Reading a helical minibinder against the thioesterase THEM4

The target in these notes was THEM4, an acyl-coenzyme A thioesterase from Burkholderiaceae, possibly only one domain of the full protein. The structures and binding outcomes described here were all computed, and none was measured at the bench.

Target sequence: MAEAGIEAAMPQAAESSSGSAVPEGFVPLRQPGGYMANFGQLYLNRERRTLAVRIDESHLNNLGIPHGGMLATLADTAIGMMMSLETGREKSAVTANLSLDFLDSARLGDWVEARVEFDKLGSRLRYGSCRLVSGERCLLRATAIFAVLGPRS
Starting binder sequence: SSSSGPFSPEELEKRIQLHQRILQLMMKVAEMVDETGDPELSKLMDRLIKILLKLRGNEGTVEELNKELDKVMKEYKKEKKKSEKKNGKGGKHN

Predicted complex (target, then binder):
């Protein structure tokens, strides 16, 4: 049964104080365990092929900006995840190449979106790209080639 | 702890070159799989992925992996010629 719509009355403070300040169209992504379990809450906008995160202190390097490896992981995961959603989740893939251009700095508290594009979705190689953006700033451009594994792992 | 230390500059270069060779062949084979649907070419991709994973896992020497790659290259060229004959383009008859 549909309950009364409380959404319109949701306080803005929860969004600003708890990281729940999530732009329209993004839903929290249920994360698996392992490596990604400690990456922080990821958000998905499937229609826009976008994976997003709010930068928090766990993402920062010694200079107080997000670690380049953290941003690389976001890009790789975003491209791979969107490809998996687009082509079906039955086959695993491995990253065969990931190329990155670091173009601008992200800061603590930034909402970072990895906006994915598919360049070519072949049966055995998938070519994709993404841009990591915060507001109007493009932080990073990535291209990737994924190799699709056979049915037996 | 492993007895193998960091790779020498020469060994690193060989590994970089091997990775590039694998990727270039994967791109060629994948294109033909998409164009032809040939299951033998798709099996070559499985072998190429295996070589890539061995390189990443430091399984086997660079020389051994290059030899495996050479074999896949030969089979790719063979399957490419078969595909060209099926399309009638092998009509460069002598």
């Amino acid at each position: 049964m549909a309950e009364a719509g409380i959404e319109a009355a949701m306080p803005q403070a929860a969004e600003s104080s708890s990281g729940s300040a999530v732009p329209e169209g993004f839903v929290p992504l249920r994360q698996p365990g392992g490596y990604m379990a400690n990456f922080g809450q990821l958000y998905l906008n499937r229609e826009r092929r976008t994976l997003a995160v709010r930068i928090d202190e766990s993402h920062l390097n010694n200079l107080g900006i997000p670690h380049g490896g953290m941003l690389a992981t976001l890009a790789d995961t975003a491209i791979g995840m969107m490809m998996s959603l687009e082509t079906g989740r039955e086959k695993s893939a491995v990253t065969a190449n990931l190329s990155l251009d670091f173009l601008d700095s992200a800061r603590l508290g930034d909402w970072v979106e990895a906006r994915v594009e598919f360049d070519k979705l072949g049966s055995r190689l998938r070519y994709g790209s993404c841009r990591l953006v915060s507001g109007e700033r493009c932080l990073l451009r990535a291209t990737a080639i994924f190799a699709v594994l056979g049915p037996r792992s | 702890s492993s007895s193998s230390g960091p790779f020498s500059p020469e060994e690193l270069e060989k590994r970089i070159q091997l990775h590039q060779r694998i990727l270039q062949l994967m791109m060629k084979v994948a294109e033909m799989v998409d164009e032809t649907g040939d299951p033998e070419l798709s099996k070559l991709m499985d072998r190429l992925i295996k070589i890539l994973l061995k390189l990443r896992g430091n399984e086997g020497t660079v020389e051994e992996l290059n030899k495996e790659l050479d074999k896949v290259m030969k089979e790719y060229k063979k399957e490419k010629k078969k595909s060209e004959k099926k399309n009638g383009k092998g009509g460069k008859h002598n």

The starting design was a 94-residue helical minibinder that met the target through its first two helices; its third helix made no listed contact. On helix 1, the side chain of H19 hydrogen-bonded to the backbone of target A96, and L23 lay against target N97 and I145. Further along, M26, M27 and A30 covered target L125, with M27 also reaching Y127, and D34 hydrogen-bonded to target S123. On helix 2, S42 hydrogen-bonded to target R124 through both its backbone and its side chain, and D46 formed a salt bridge with the same arginine. M45 rested on R124 and L125, I49 on A147 and L149, and L52 on A96, while the R56 side chain hydrogen-bonded to the backbone of T95. The site was thus a greasy strip of strand residues beside one prominent positive charge. Each candidate below was compared with the reference, the best design so far.

The first candidate carried L23M, S42K and I49F. The complex formed by the target and the binder bearing these changes was predicted to be much looser than with the reference, which stayed as it was. In the reference, L23 touched N97 and I145, S42 bonded to R124, and I49 covered A147 and L149. The candidate's binding pose could not be predicted reliably, so its new contacts cannot be read. One plausible contributor was S42K, which put a positive charge beside the positive R124, but the three changes were not separated.

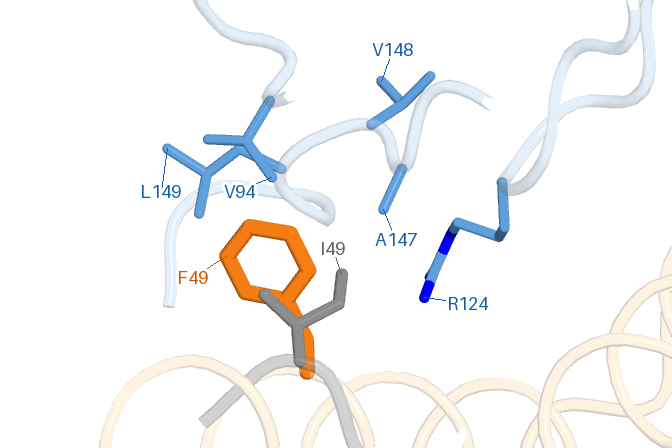
Close-up of I49F, with the old side chain in gray, the new one in orange and target residues, including A147 and L149, in blue. Dashes in these pictures mark polar contacts in a single prediction; the discussion ignores those that don't recur across predictions.

The next candidate combined M27V, I49F and L52F. All told, this variant was predicted to bind the target much more weakly, and the reference was kept. M27 had covered L125 and Y127, I49 had covered A147 and L149, and L52 had sat on A96. Again no trustworthy placement emerged. The two added phenylalanines may have been too bulky for this part of the surface, though the shortened side chain at 27 could also have contributed.

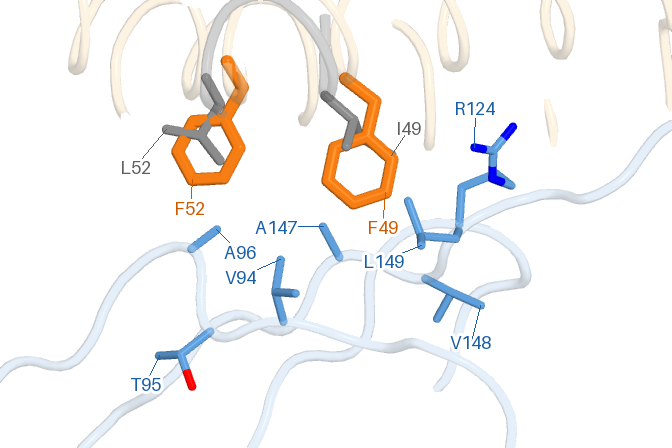
Close-up of I49F and L52F near target residues A96, A147 and L149.

Then came L23F, A30G and S42F. Our calculations indicated that this set disfavored complex formation with the target, and the reference stood. F23 kept the contacts with N97 and I145, but G30 nearly lost touch with L125. F42 held its backbone hydrogen bond to R124 and lay against that residue, yet lost the side-chain hydrogen bond. Elsewhere, D34 gained a salt bridge with target K120, while H19 lost its bond to A96 and M27 its contact with L125. The lost polar and greasy contacts probably outweighed the one gained.

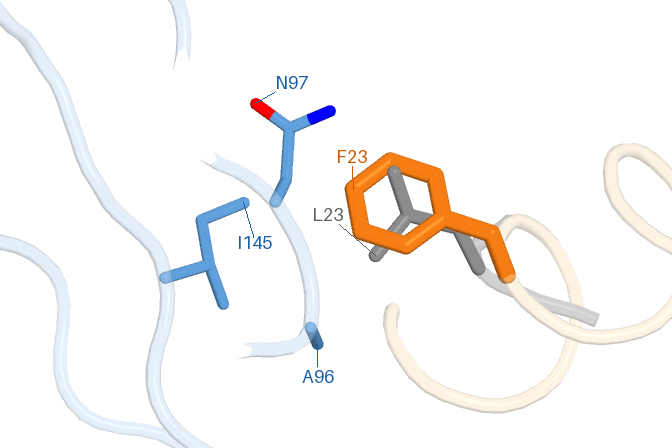
Close-up of L23F beside target residues A96, N97 and I145.

A30V and M45Y were tried together. The complex formed by the target and the binder bearing both was predicted to be much looser than with the reference, which was retained. A30 was a small residue against L125, and M45 a flexible one across R124 and L125. With no dependable pose for the candidate, the contacts do not explain the loss or show which change caused it.

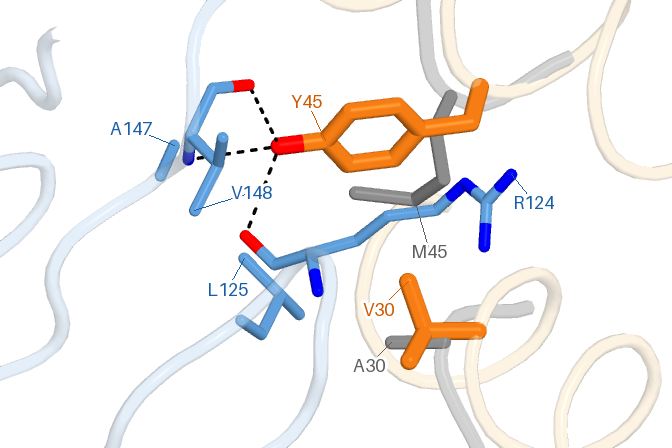
Close-up of M45Y and A30V near target residues R124 and L125.

The following candidate paired L23I with L53V. All told, it was predicted to bind the target about as strongly as the reference, which did not change. I23 left N97 and I145 and lay against A96 instead, while position 53, which had only grazed V94, lost that touch. One greasy side chain had replaced another of equal size at 23, which may be why little changed.

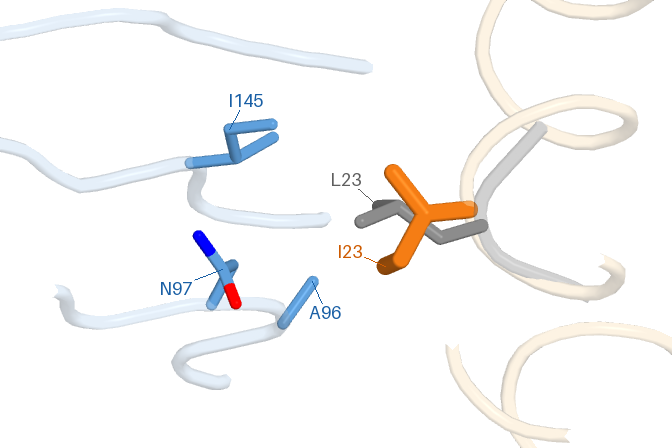
Close-up of L23I beside target residues A96, N97 and I145.

D46G, L52F and R56Y came next. Our calculations indicated that the trio strongly disfavored complex formation with the target, so the reference remained. D46 had paired its negative charge with R124, L52 had touched A96, and R56 had bonded to the backbone of T95. No pose could be trusted here, but glycine has no charge to offer R124, so losing that salt bridge was probably part of the cost.

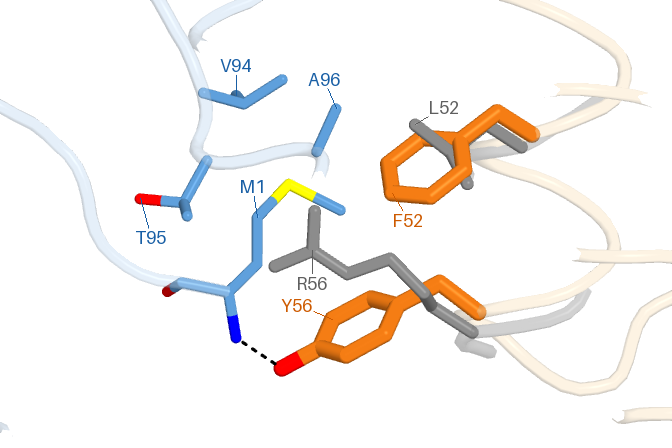
Close-up of L52F and R56Y near target residues V94, T95 and A96.

Another candidate carried S2N and M45F. The complex formed by the target and the binder bearing these changes was predicted to be tighter than with the reference, and both were carried forward. Position 2, in the loop before helix 1, had no steady contact before or after. F45 kept the contacts of M45 with R124 and L125 and added A147. The broad aromatic ring probably covered more of the greasy surface, although S2N was not tested apart from it.

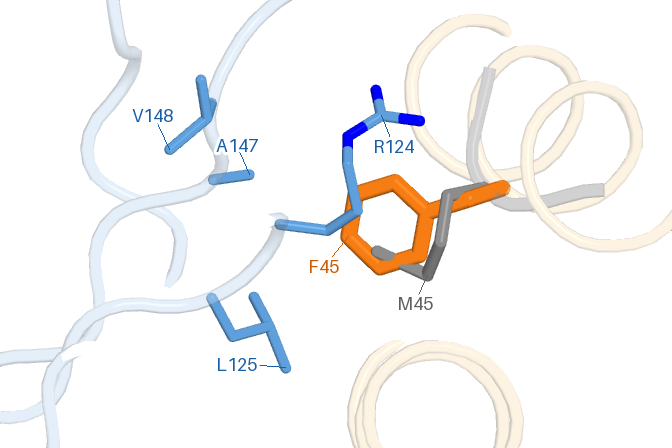
Close-up of M45F over target residues R124, L125 and A147.

From this new reference, F45M was combined with R56I. All told, the variant was predicted to bind the target more weakly, and the reference kept F45 and R56. M45 lost the contact with A147, and I56 lost the hydrogen bond to T95. Isoleucine's side chain cannot hydrogen-bond, so both changes removed something, and their shares cannot be divided.

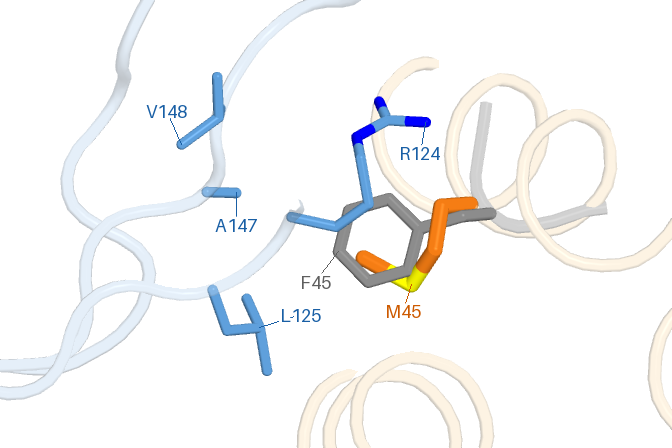
Close-up of F45M near target residues R124, L125 and A147.

M27I and I49M were then tried. Our calculations indicated that the pair was roughly neutral toward complex formation with the target, and the reference was unchanged. I27 kept L125 but gave up Y127. M49 held A147 and L149 and also reached V94 and V148, while L52 lost its contact with A96. The gains and losses may simply have balanced.

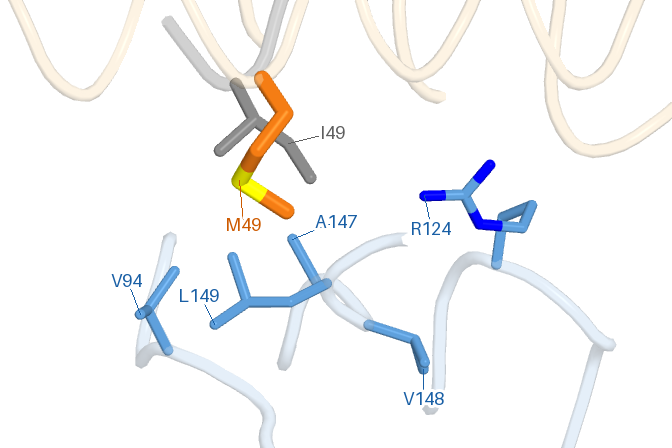
Close-up of I49M among target residues V94, A147, V148 and L149.

D34Q and I49Y followed. The complex formed by the target and the binder bearing both was predicted to be much looser than with the reference, which stayed in place. Q34 kept its bond to the S123 backbone but lost the one to the S123 side chain and the contact with G122. Y49 touched V94, A147, V148 and L149, D46 gained contacts with L149 and G150, and L53 reached V94. More contacts did not mean a better prediction, and the contact list does not explain why.

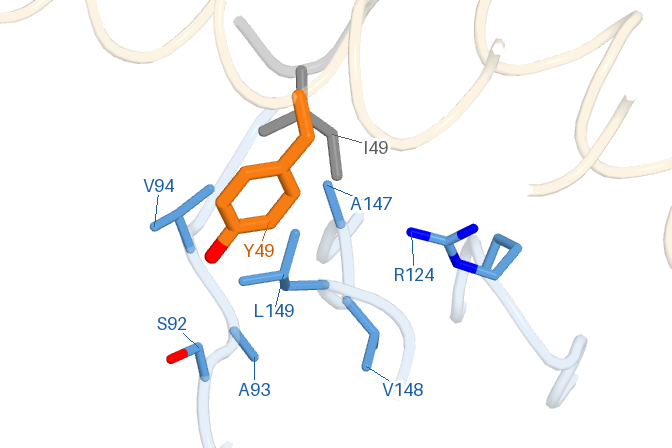
Close-up of I49Y among target residues V94, A147, V148 and L149.

The next set was S4G, S42N and E59Q. All told, this variant was predicted to bind the target about as well as the reference, which was kept. Positions 4 and 59 had no steady contact in either version. N42 preserved both hydrogen bonds to R124, as a small polar side chain could. L52 lost its contact with A96, apparently at little cost.

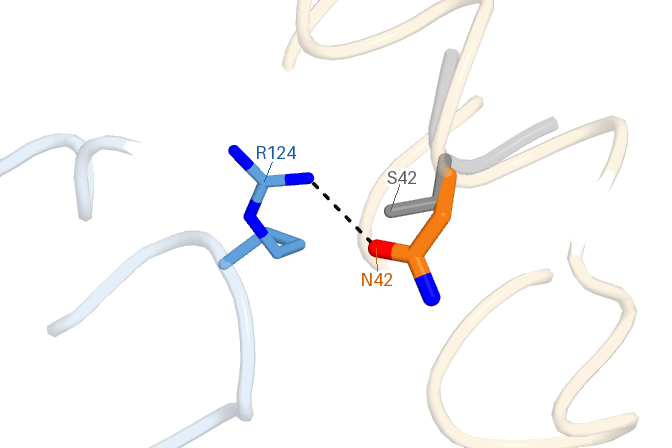
Close-up of S42N beside target residue R124.

R56Q was tested with K82I and S83A. Our calculations indicated that the set was close to neutral toward complex formation with the target, and the reference did not move. Q56 kept the hydrogen bond to the T95 backbone, so the positive charge of arginine seemed unnecessary there. Positions 82 and 83, on helix 3, made no steady contact before or after.

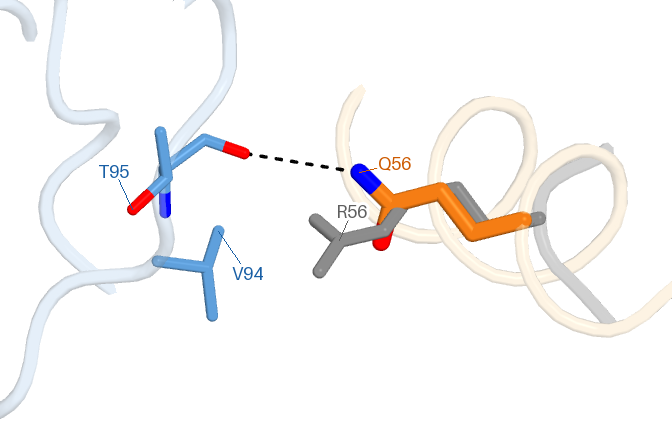
Close-up of R56Q near target residues V94 and T95.

R56Q returned alongside R15M and E31D. The complex formed by the target and the binder bearing these three changes was predicted to be far tighter than with the reference, and all three were carried forward. D31 formed a salt bridge with target K120 that E31 had not made, Q56 again held T95, and L23 traded I145 for A96. M15, like R15, touched nothing steadily. The new pairing of opposite charges is the likeliest contributor, but E31D was never tested without R15M.

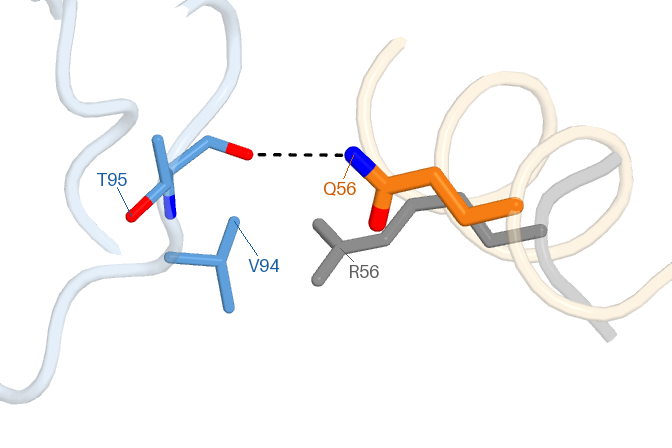
Close-up of R56Q, in the set with R15M and E31D, near target residues V94 and T95.

Against this reference, S42L and F45L were tried. All told, the double variant was predicted to bind the target more weakly, and the reference held. L42 still touched R124 but lost both hydrogen bonds, L45 kept R124 but lost L125 and A147, and I49 lost L149. Leucine offers neither a polar side chain at 42 nor an aromatic ring at 45, and either lack could have mattered.

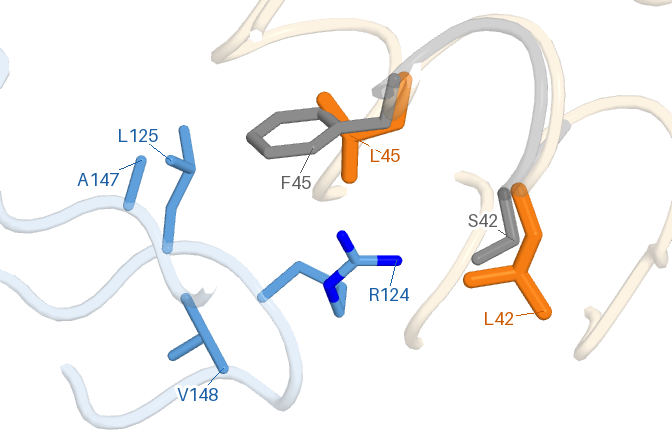
Close-up of F45L and S42L near target residues R124, L125 and A147.

K80R, K82I and H93I all fell on helix 3. Our calculations indicated that they were about neutral toward complex formation with the target, leaving the reference as it was. None of the three positions had a steady target contact before or after, which fits the small effect.

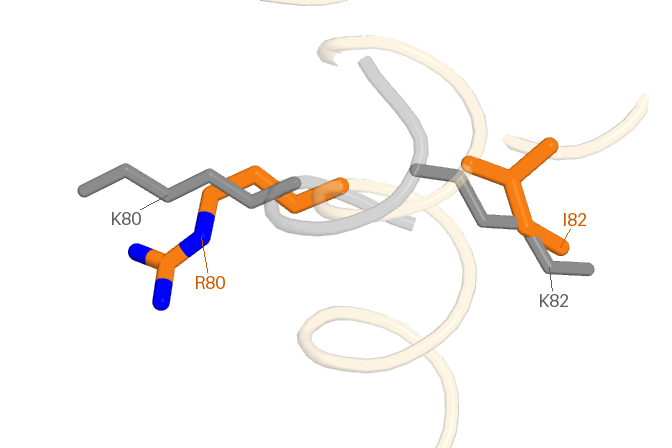
Close-up of K80R and K82I, with no target residue close enough to be drawn.

The last candidate carried M27Q and S42N. The complex formed by the target and the binder bearing them was predicted to be about as tight as with the reference, which was not replaced. Q27 kept L125 and exchanged its contact with Y127 for a hydrogen bond, and N42 again held R124 in both ways. A polar group seemed tolerable at 27 where it found a partner.

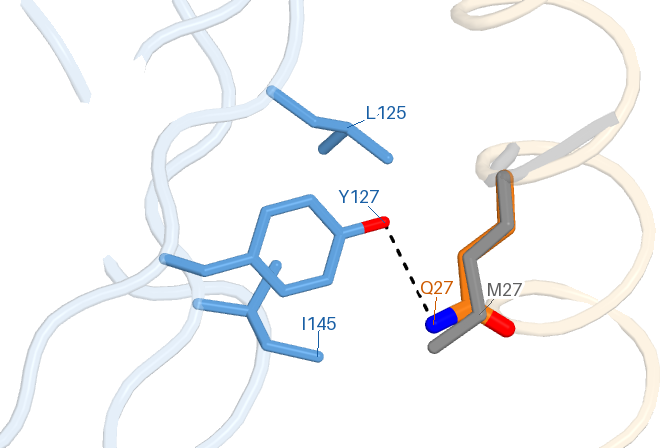
Close-up of M27Q near target residues L125 and Y127.

The best design was therefore the start plus S2N, M45F, R15M, E31D and R56Q, predicted to bind far more strongly than the start.

Final binder sequence: SNSSGPFSPEELEKMIQLHQRILQLMMKVADMVDETGDPELSKLFDRLIKILLKLQGNEGTVEELNKELDKVMKEYKKEKKKSEKKNGKGGKHN

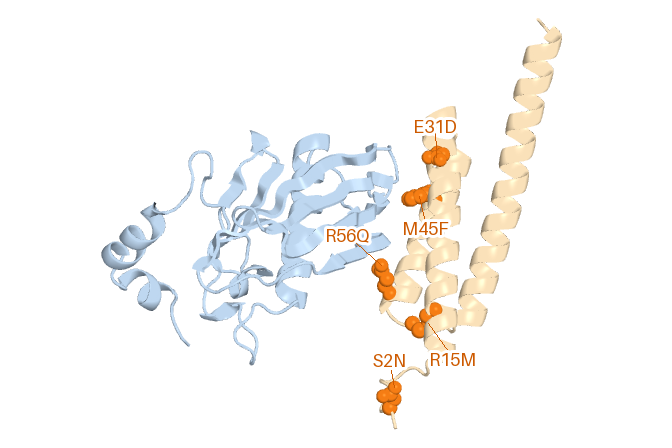
The whole final complex, with the target in pale blue, the binder in pale orange and the side chains that differ from the start as orange spheres.

What does this target want from a binder? The predictions favor a negative charge at 46 to meet R124, and probably aspartate at 31 to meet K120. Position 42 wants a small polar residue, serine or asparagine, that can hydrogen-bond to R124; the lysine, phenylalanine and leucine versions all fared worse, though always in company. Position 45 appears to favor phenylalanine over methionine or leucine, and the tyrosine version also failed, alongside A30V. Position 49 suits a flexible or branched greasy side chain, isoleucine or methionine, and every candidate with an aromatic there did much worse. Leucine is the safer choice at 52, since both phenylalanine versions failed in combination. Position 56 needs a side chain that can hydrogen-bond to the T95 backbone, and glutamine serves as well as arginine. At 23, leucine or isoleucine is preferred, while 27 tolerates methionine, isoleucine or glutamine. Changes on helix 3, away from the target, are predicted to matter little.